# Tuning a minibinder against a DUF4388 domain

The target was a DUF4388 domain-containing protein from Thermogemmatispora.

Target sequence: MYTKDFASLLQLLSLSQQSGTLIVLRQGEAWQASLQLQKGRPLSCIIISLVDGRLLMSGAQAVDWLASRGELQWYLTVGEQAGAASLAPTTTAPTGDPGQRSAPSPSPSQGMRPSHLVPRRLLQSPPLSSWSREERLLFALIDGSRTVSEIAHLLRRSPEQIMPLLLSLIQRGAITLEELHQ

Starting binder: DAEYLEDQLEAAKILFRDAYNRLRRRSRSSRGFRGARARRLLAMFRHFMRAFRRELRRLRRRSR

A model of the two together, with the target as the first chain:
Amino acid sequence: MYTKDFASLLQLLSLSQQSGTLIVLRQGEAWQASLQLQKGRPLSCIIISLVDGRLLMSGAQAVDWLASRGELQWYLTVGEQAGAASLAPTTTAPTGDPGQRSAPSPSPSQGMRPSHLVPRRLLQSPPLSSWSREERLLFALIDGSRTVSEIAHLLRRSPEQIMPLLLSLIQRGAITLEELHQ
Amino acid sequence: DAEYLEDQLEAAKILFRDAYNRLRRRSRSSRGFRGARARRLLAMFRHFMRAFRRELRRLRRRSR
Repeated sequence: MYTKDFASLLQLLSLSQQSGTLIVLRQGEAWQASLQLQKGRPLSCIIISLVDGRLLMSGAQAVDWLASRGELQWYLTVGEQAGAASLAPTTTAPTGDPGQRSAPSPSPSQGMRPSHLVPRRLLQSPPLSSWSREERLLFALIDGSRTVSEIAHLLRRSPEQIMPLLLSLIQRGAITLEELHQ
Repeated sequence: DAEYLEDQLEAAKILFRDAYNRLRRRSRSSRGFRGARARRLLAMFRHFMRAFRRELRRLRRRSR
């Protein structure tokens, strides 16, 4: 992918609320930039020499430098860090002796509203060859920042239509659902 | 993995389409400088969505 206007590219990524890693380079030049994006916001930007791997530049200075370069080649991988996703929500204090039947009654189903649930990835590189195309596409939209209702809207489906697919991904160990507290 | 990249490109296209439609609705009510900027951004969205379709076709041919 090419752009002559890096500032406008960042604005497009912000407007589309893209999350993931933006790789930026220029043919014939021995550097590569890596920007981490969260809902379109650049959280970090580094520029590395391809000759020796040294850090050339970082932060806002690096973003400004890229904006001055003219035509750039770029690509984006959508997703979130798996380490962050696997850290938080499954670790409750280890109470000694939770019995086999220590599962209390689940909360009433009203607490599982699609507008209050955010899926998160548990796997970075799942075995996609055994998944349906719909499961793969759904997983690609899971970045830890969108509710089930928002993802359904992006797919032009109802939350009820995508819930079976989400449950399939949960059963595969690929995702978990977190409750949104706002 | 070609399937992973295909899925990532399709997801990026879906997100751009949603943002494109939101900006298009807003730009109908804008005039002057802000309208001109919005029209440039819409053109860039269309450009990238076409580029995603080309890359998806290329990946699907190679993965056969």

Every structure and outcome here came from computational prediction, with nothing measured in a lab.

## Variant 1

The binder's first helix took two mutations, Ile14 to Gln and Arg17 to Tyr. Ile14 had rested against target Leu137 and Leu154, while Arg17 hydrogen-bonded to the Leu154 backbone and lay beside target Arg156.

The variant was predicted to bind far worse, so the starting design remained the reference. No reliable pose emerged. Polar Gln probably suited the leucines poorly, though either mutation could have been responsible.

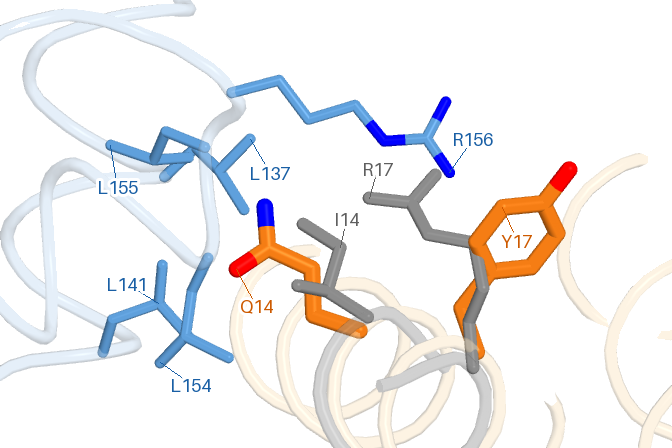
Ile14 to Gln and Arg17 to Tyr near target Leu137, Leu154 and Arg156, with old side chains gray, new ones orange and target residues blue. These views use one predicted model apiece and draw its polar contacts as dashes; the text goes by what most predictions agree on, which may be fewer bonds.

## Variant 2

Ala12 to Asn changed a first-helix residue that only grazed target Gln18.

Predicted binding was much stronger, and this became the reference. Asn12 settled against target Leu76 and hydrogen-bonded to its backbone. The amide apparently satisfied a polar group on that strand, which a methyl could not do.

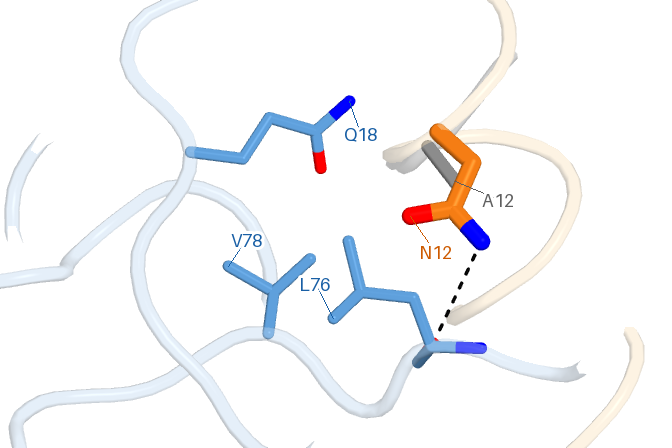
Ala12 to Asn with target Gln18, Leu76 and Val78.

## Variant 3

Glu10 to Phe came with Ala19 to Thr, both in the first helix. The old residues touched target Leu137 and Ser16, respectively.

The pair was expected to reduce affinity sharply and was dropped. The complex could not be modelled with confidence. Both replacements were bulkier, so crowding at either site was plausible.

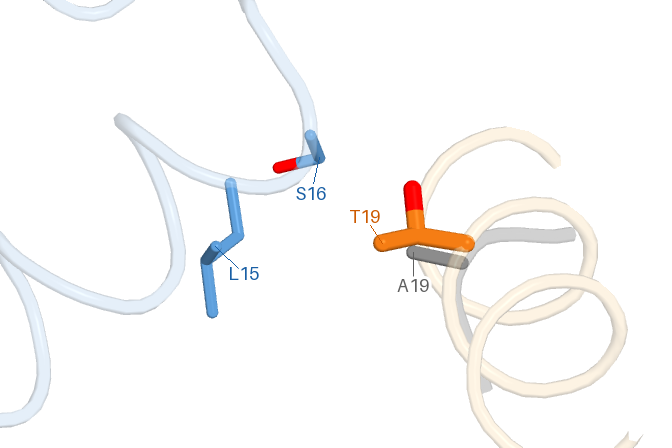
Ala19 to Thr with target Leu15 and Ser16.

## Variant 4

Asn12 to Ala removed the amide bonded to target Leu76, and Gly32 to Ala altered a binder loop residue with no lasting target contact.

This variant underperformed in silico and was discarded. Ala12 merely brushed target Gln18 and Val78, and Ala32 stayed uninvolved. Given variant 2, the missing hydrogen bond was the likelier cause.

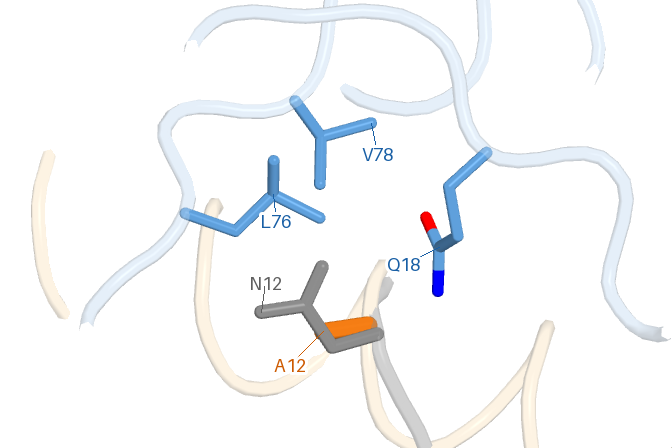
Asn12 to Ala with target Gln18, Leu76 and Val78.

## Variant 5

Glu3 to Ala changed a first-helix residue lying against target Arg136. Phe48 to Tyr, in the second helix, changed a ring nestled among target Leu9, Leu12 and Trp74.

The combination was predicted to improve binding and became the reference. Tyr48 kept that packing and added hydrogen bonds to target Thr3 and the Tyr2 backbone, suggesting room for a hydroxyl at the patch's edge. Target Arg136 gained a hydrogen bond from the Ala3 backbone and a salt bridge with binder Glu6. Either mutation could have supplied the benefit.

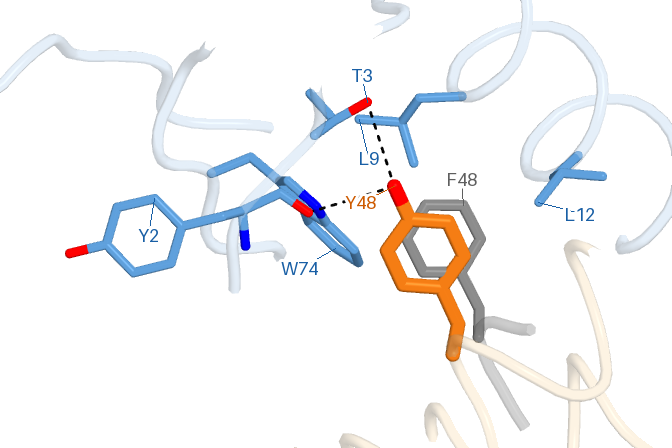
Phe48 to Tyr with target Tyr2, Thr3, Leu9, Leu12 and Trp74.

## Variant 6

Ala11 to Gln enlarged a first-helix residue tucked against target Ala140 and Leu141.

It was predicted to bind much worse and was not kept. Gln11 lay against target Val78 instead, while binder Glu6 and Asp7 lost contacts with target Arg136. The site was probably too tight for Gln, displacing the helix.

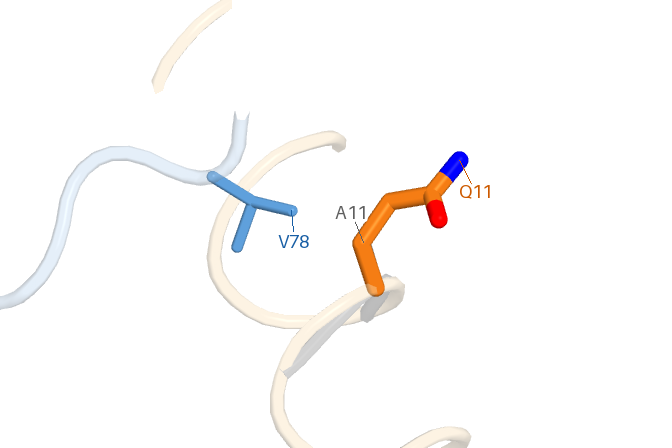
Ala11 to Gln with target Val78.

## Variant 7

Gln8 to Tyr replaced a first-helix residue that lay along target Thr77 and Val78 and hydrogen-bonded to the Val78 backbone.

Predicted binding was weaker, so Gln8 stayed. The ring only skimmed target Leu76 and Thr77, and the binder's Glu6 salt bridge disappeared. As at position 12, this strand seemed to prefer an amide.

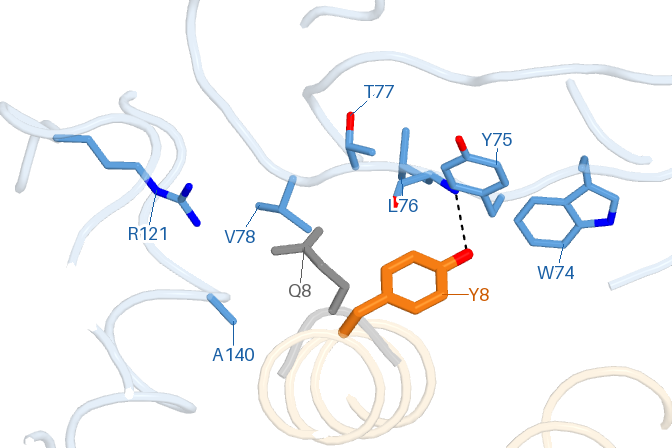
Gln8 to Tyr with target Leu76, Thr77 and Val78.

## Variant 8

Asp7 to Gln neutralized a first-helix residue that formed a salt bridge with target Arg136.

The mutation was predicted to impair binding severely and was rejected. Gln7 found no stable partner, and binder Tyr4, Glu6 and Glu10 also lost contacts. The charge pair had probably anchored this end of the helix.

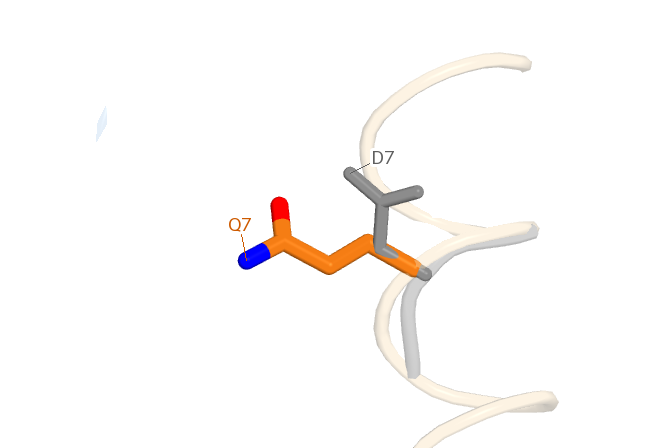
Asp7 to Gln, with no target residue near enough to draw.

## Variant 9

Phe16 to His, in the first helix, accompanied Arg40 to His in the second. Phe16 had contacted target Leu13, Ser16 and Gln18. Arg40 had formed a salt bridge with target Asp5 and a hydrogen bond with Ser8.

Predicted binding was about the same, and the reference stood. His40 scarcely reached its old partners, but His16 hydrogen-bonded to target Gln18, and binder Arg37 picked up target Ser8. These gains may have offset the losses.

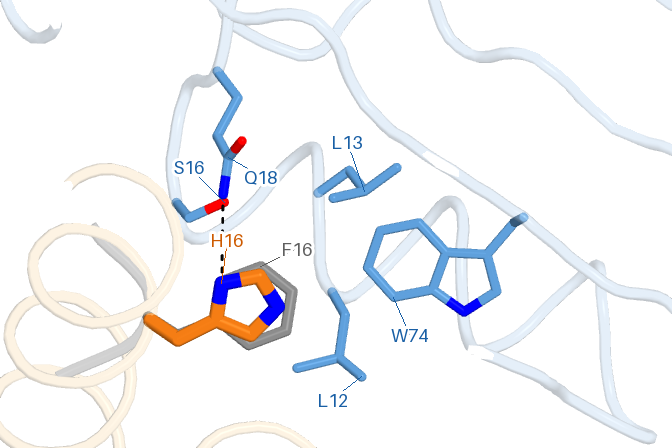
Phe16 to His with target Leu13, Ser16, Gln18 and Trp74.

## Variant 10

Leu15 to Gly removed a first-helix side chain touching target Gln18, Leu141 and Leu154. Arg40 to Lys changed the partner of target Asp5 and Ser8.

This variant outperformed the reference in silico and replaced it. Lys40 kept the salt bridge but not the Ser8 bond, Gly15 made only glancing contact, and binder Glu10 left target Leu137. The contacts did not explain the gain, especially as glycine usually destabilizes helices. Relief of crowding was possible, but neither mutation was tested alone.

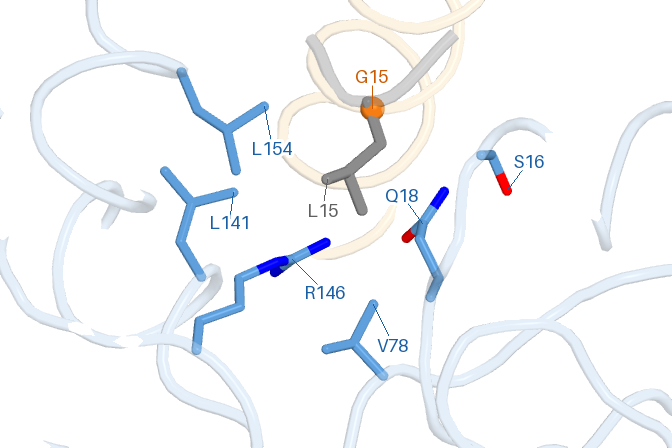
Leu15 to Gly with target Ser16, Gln18, Leu141 and Leu154.

## Variant 11

Phe16 to Ile swapped out the binder ring now sitting against target Leu13, Ser16 and Trp74.

It was expected to reduce affinity greatly, so Phe16 remained. No dependable pose was found. Since His had been tolerated in variant 9, a flat ring may have mattered more than hydrophobicity alone.

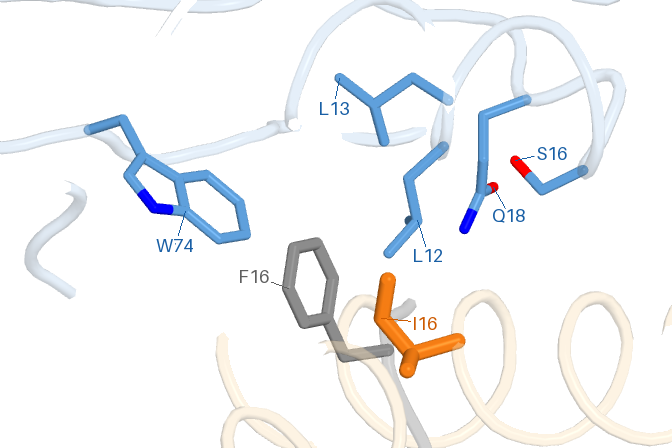
Phe16 to Ile with target Leu13, Ser16 and Trp74.

## Variant 12

Glu6 to Val removed a binder salt bridge to target Arg136. Tyr48 to Gln removed the ring contacting target Met1, Leu9, Leu12, Trp74 and the Tyr2 backbone.

The variant was predicted to bind worse and was set aside. Val6 made no consistent contact, Gln48 hardly reached the hydrophobic patch, and binder Ala3 and Asp7 released target Arg136. Lost charge pairing, lost aromatic packing or both could have explained it.

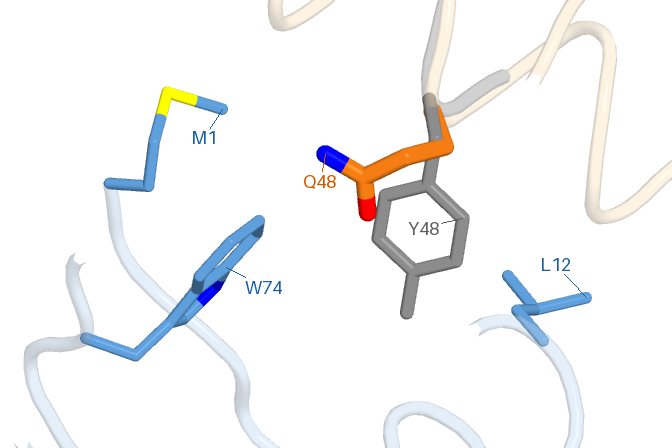
Tyr48 to Gln with target Met1, Leu12 and Trp74.

## Variant 13

Asp7 to Arg reversed the binder's charge opposite target Arg136.

This was predicted to impair binding, and Asp7 was retained. Arg7 had no steady partner, and binder Ala3 and Glu6 lost their bonds to Arg136. Since neutral Gln had suffered a larger predicted drop, losing the carboxylate seemed a better explanation than repulsion alone.

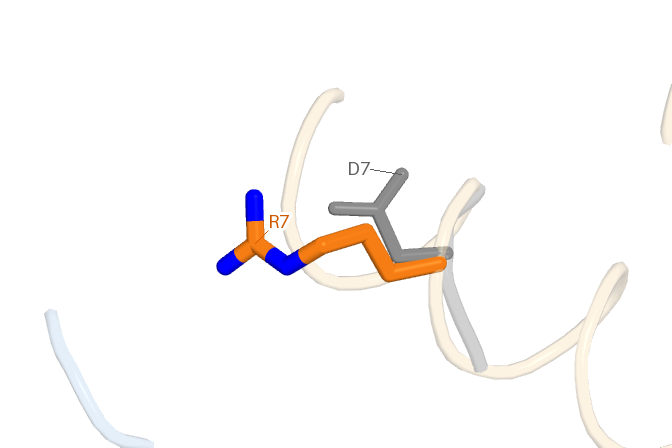
Asp7 to Arg, with no target residue near enough to draw.

## Variant 14

Ala51 to Glu put a charge on a second-helix residue touching target Met1.

Predicted binding was essentially unchanged, as was the reference. Glu51 still lay against Met1, and its carboxylate could presumably point into solvent.

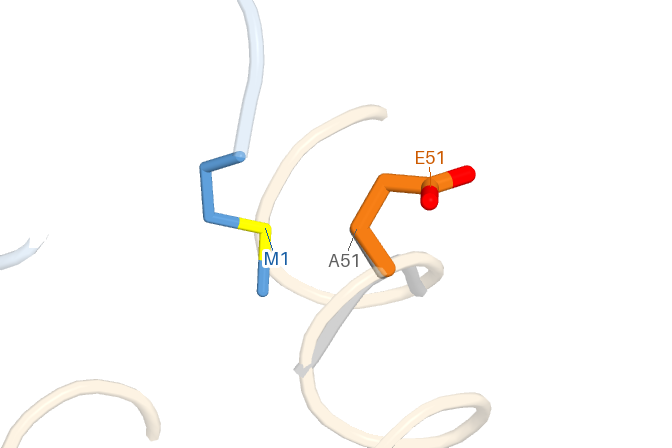
Ala51 to Glu with target Met1.

## Variant 15

Tyr4 to Phe was paired with Ala11 to Tyr in the first helix. Tyr4 had brushed target Thr77 and Leu128, and Ala11 sat against target Ala140.

The pair underperformed in silico and was not carried forward. Phe4 remained marginal, while Tyr11 reached target Gln18, Val78, Ala140 and Leu141. However, binder Ala3 lost its bond to target Arg136, and binder Glu55 left target Met1. As in variant 6, bulk at position 11 may have shifted the binder, though Phe4 could have contributed.

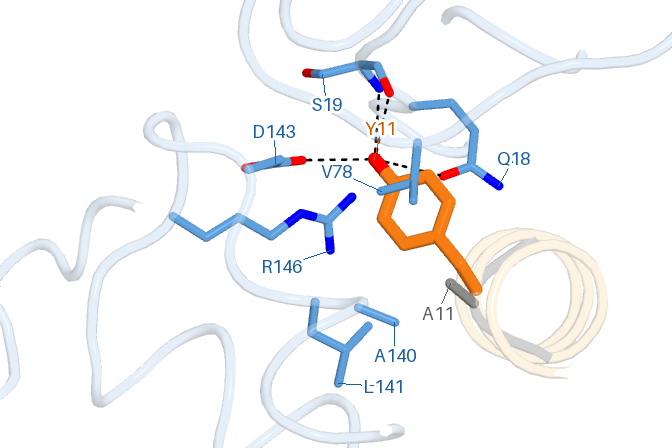
Ala11 to Tyr with target Gln18, Val78, Ala140 and Leu141.

## Variant 16

Arg22 to Leu replaced a first-helix residue that hydrogen-bonded to the backbone of target Leu15.

Predicted binding was weaker, and Arg22 stayed. Leu22 held no contact, and binder Ala3, Glu6 and Asp7 lost interactions with target Arg136. A leucine side chain cannot donate a hydrogen bond, and losing that tether may have let the whole helix move.

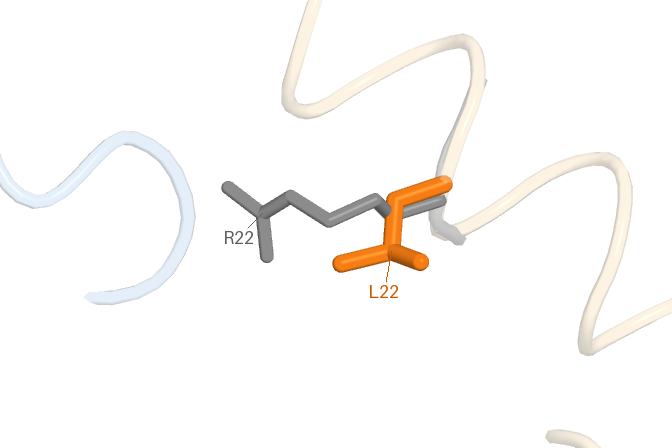
Arg22 to Leu, with no target residue near enough to draw.

## Variant 17

Arg17 to Ile came with Asp18 to Ala in the first helix. Arg17 had bonded to the target Leu154 backbone, while Asp18 bonded to target His153 and rested on Leu154.

The variant was predicted to bind far worse and was dropped. Both hydrogen bonds vanished, and binder Ile14 left target Leu137. The polar pair had probably secured the helix here, despite the like charge of target Arg156 nearby, but their separate contributions were unresolved.

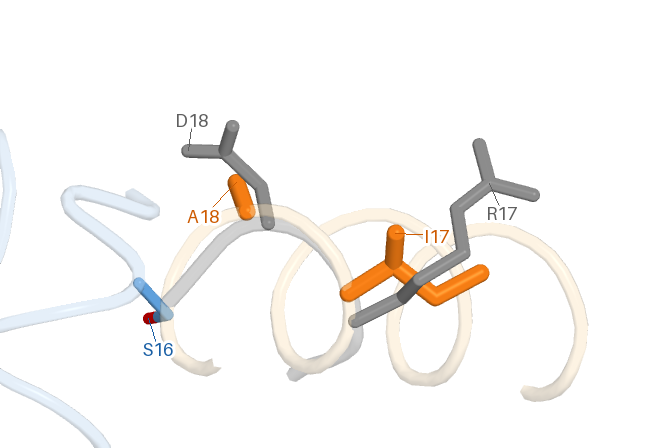
Arg17 to Ile and Asp18 to Ala with target Ser16.

## What the target wants from a binder

The best design was variant 10, predicted to bind far better than the start through a confidently modelled interface. It carried Glu3 to Ala, Ala12 to Asn, Leu15 to Gly, Arg40 to Lys and Phe48 to Tyr.

Final binder: DAAYLEDQLEANKIGFRDAYNRLRRRSRSSRGFRGARARKLLAMFRHYMRAFRRELRRLRRRSR

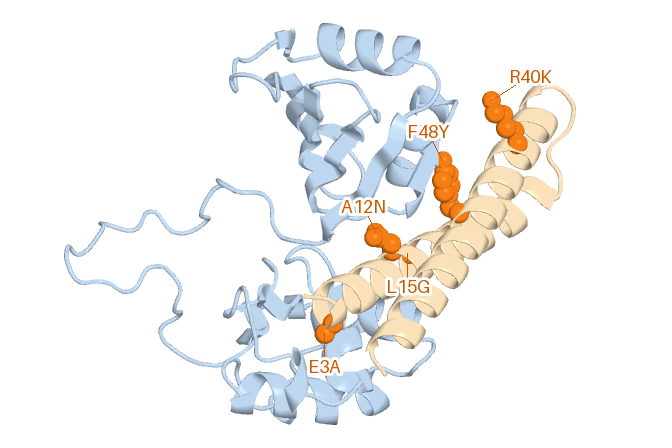
The final complex, with the target pale blue, the binder pale orange and side chains differing from the start as orange spheres.

On the binder's first helix, the predictions favored Asp7 opposite target Arg136, amides at 8 and 12 for the backbone of target Val78 and Leu76, a small residue at 11, a ring at 16, and Arg22 for the target Leu15 backbone. Evidence from paired mutations also supported acidic Glu6, hydrophobic Ile14, and hydrogen-bonding Arg17 and Asp18.

On the second helix, they favored an aromatic at 48 against target Leu9, Leu12 and Trp74, with Tyr also reaching the Tyr2 backbone. Binder Leu41, Met44, Phe45 and Phe52 extended that hydrophobic face but were never varied. Positions 40 and 51 appeared more forgiving.

The predictions argued against enlarging position 11, removing the acid at 7, putting Ile at 16, or trading hydrogen bonds to the target backbone for hydrophobic bulk.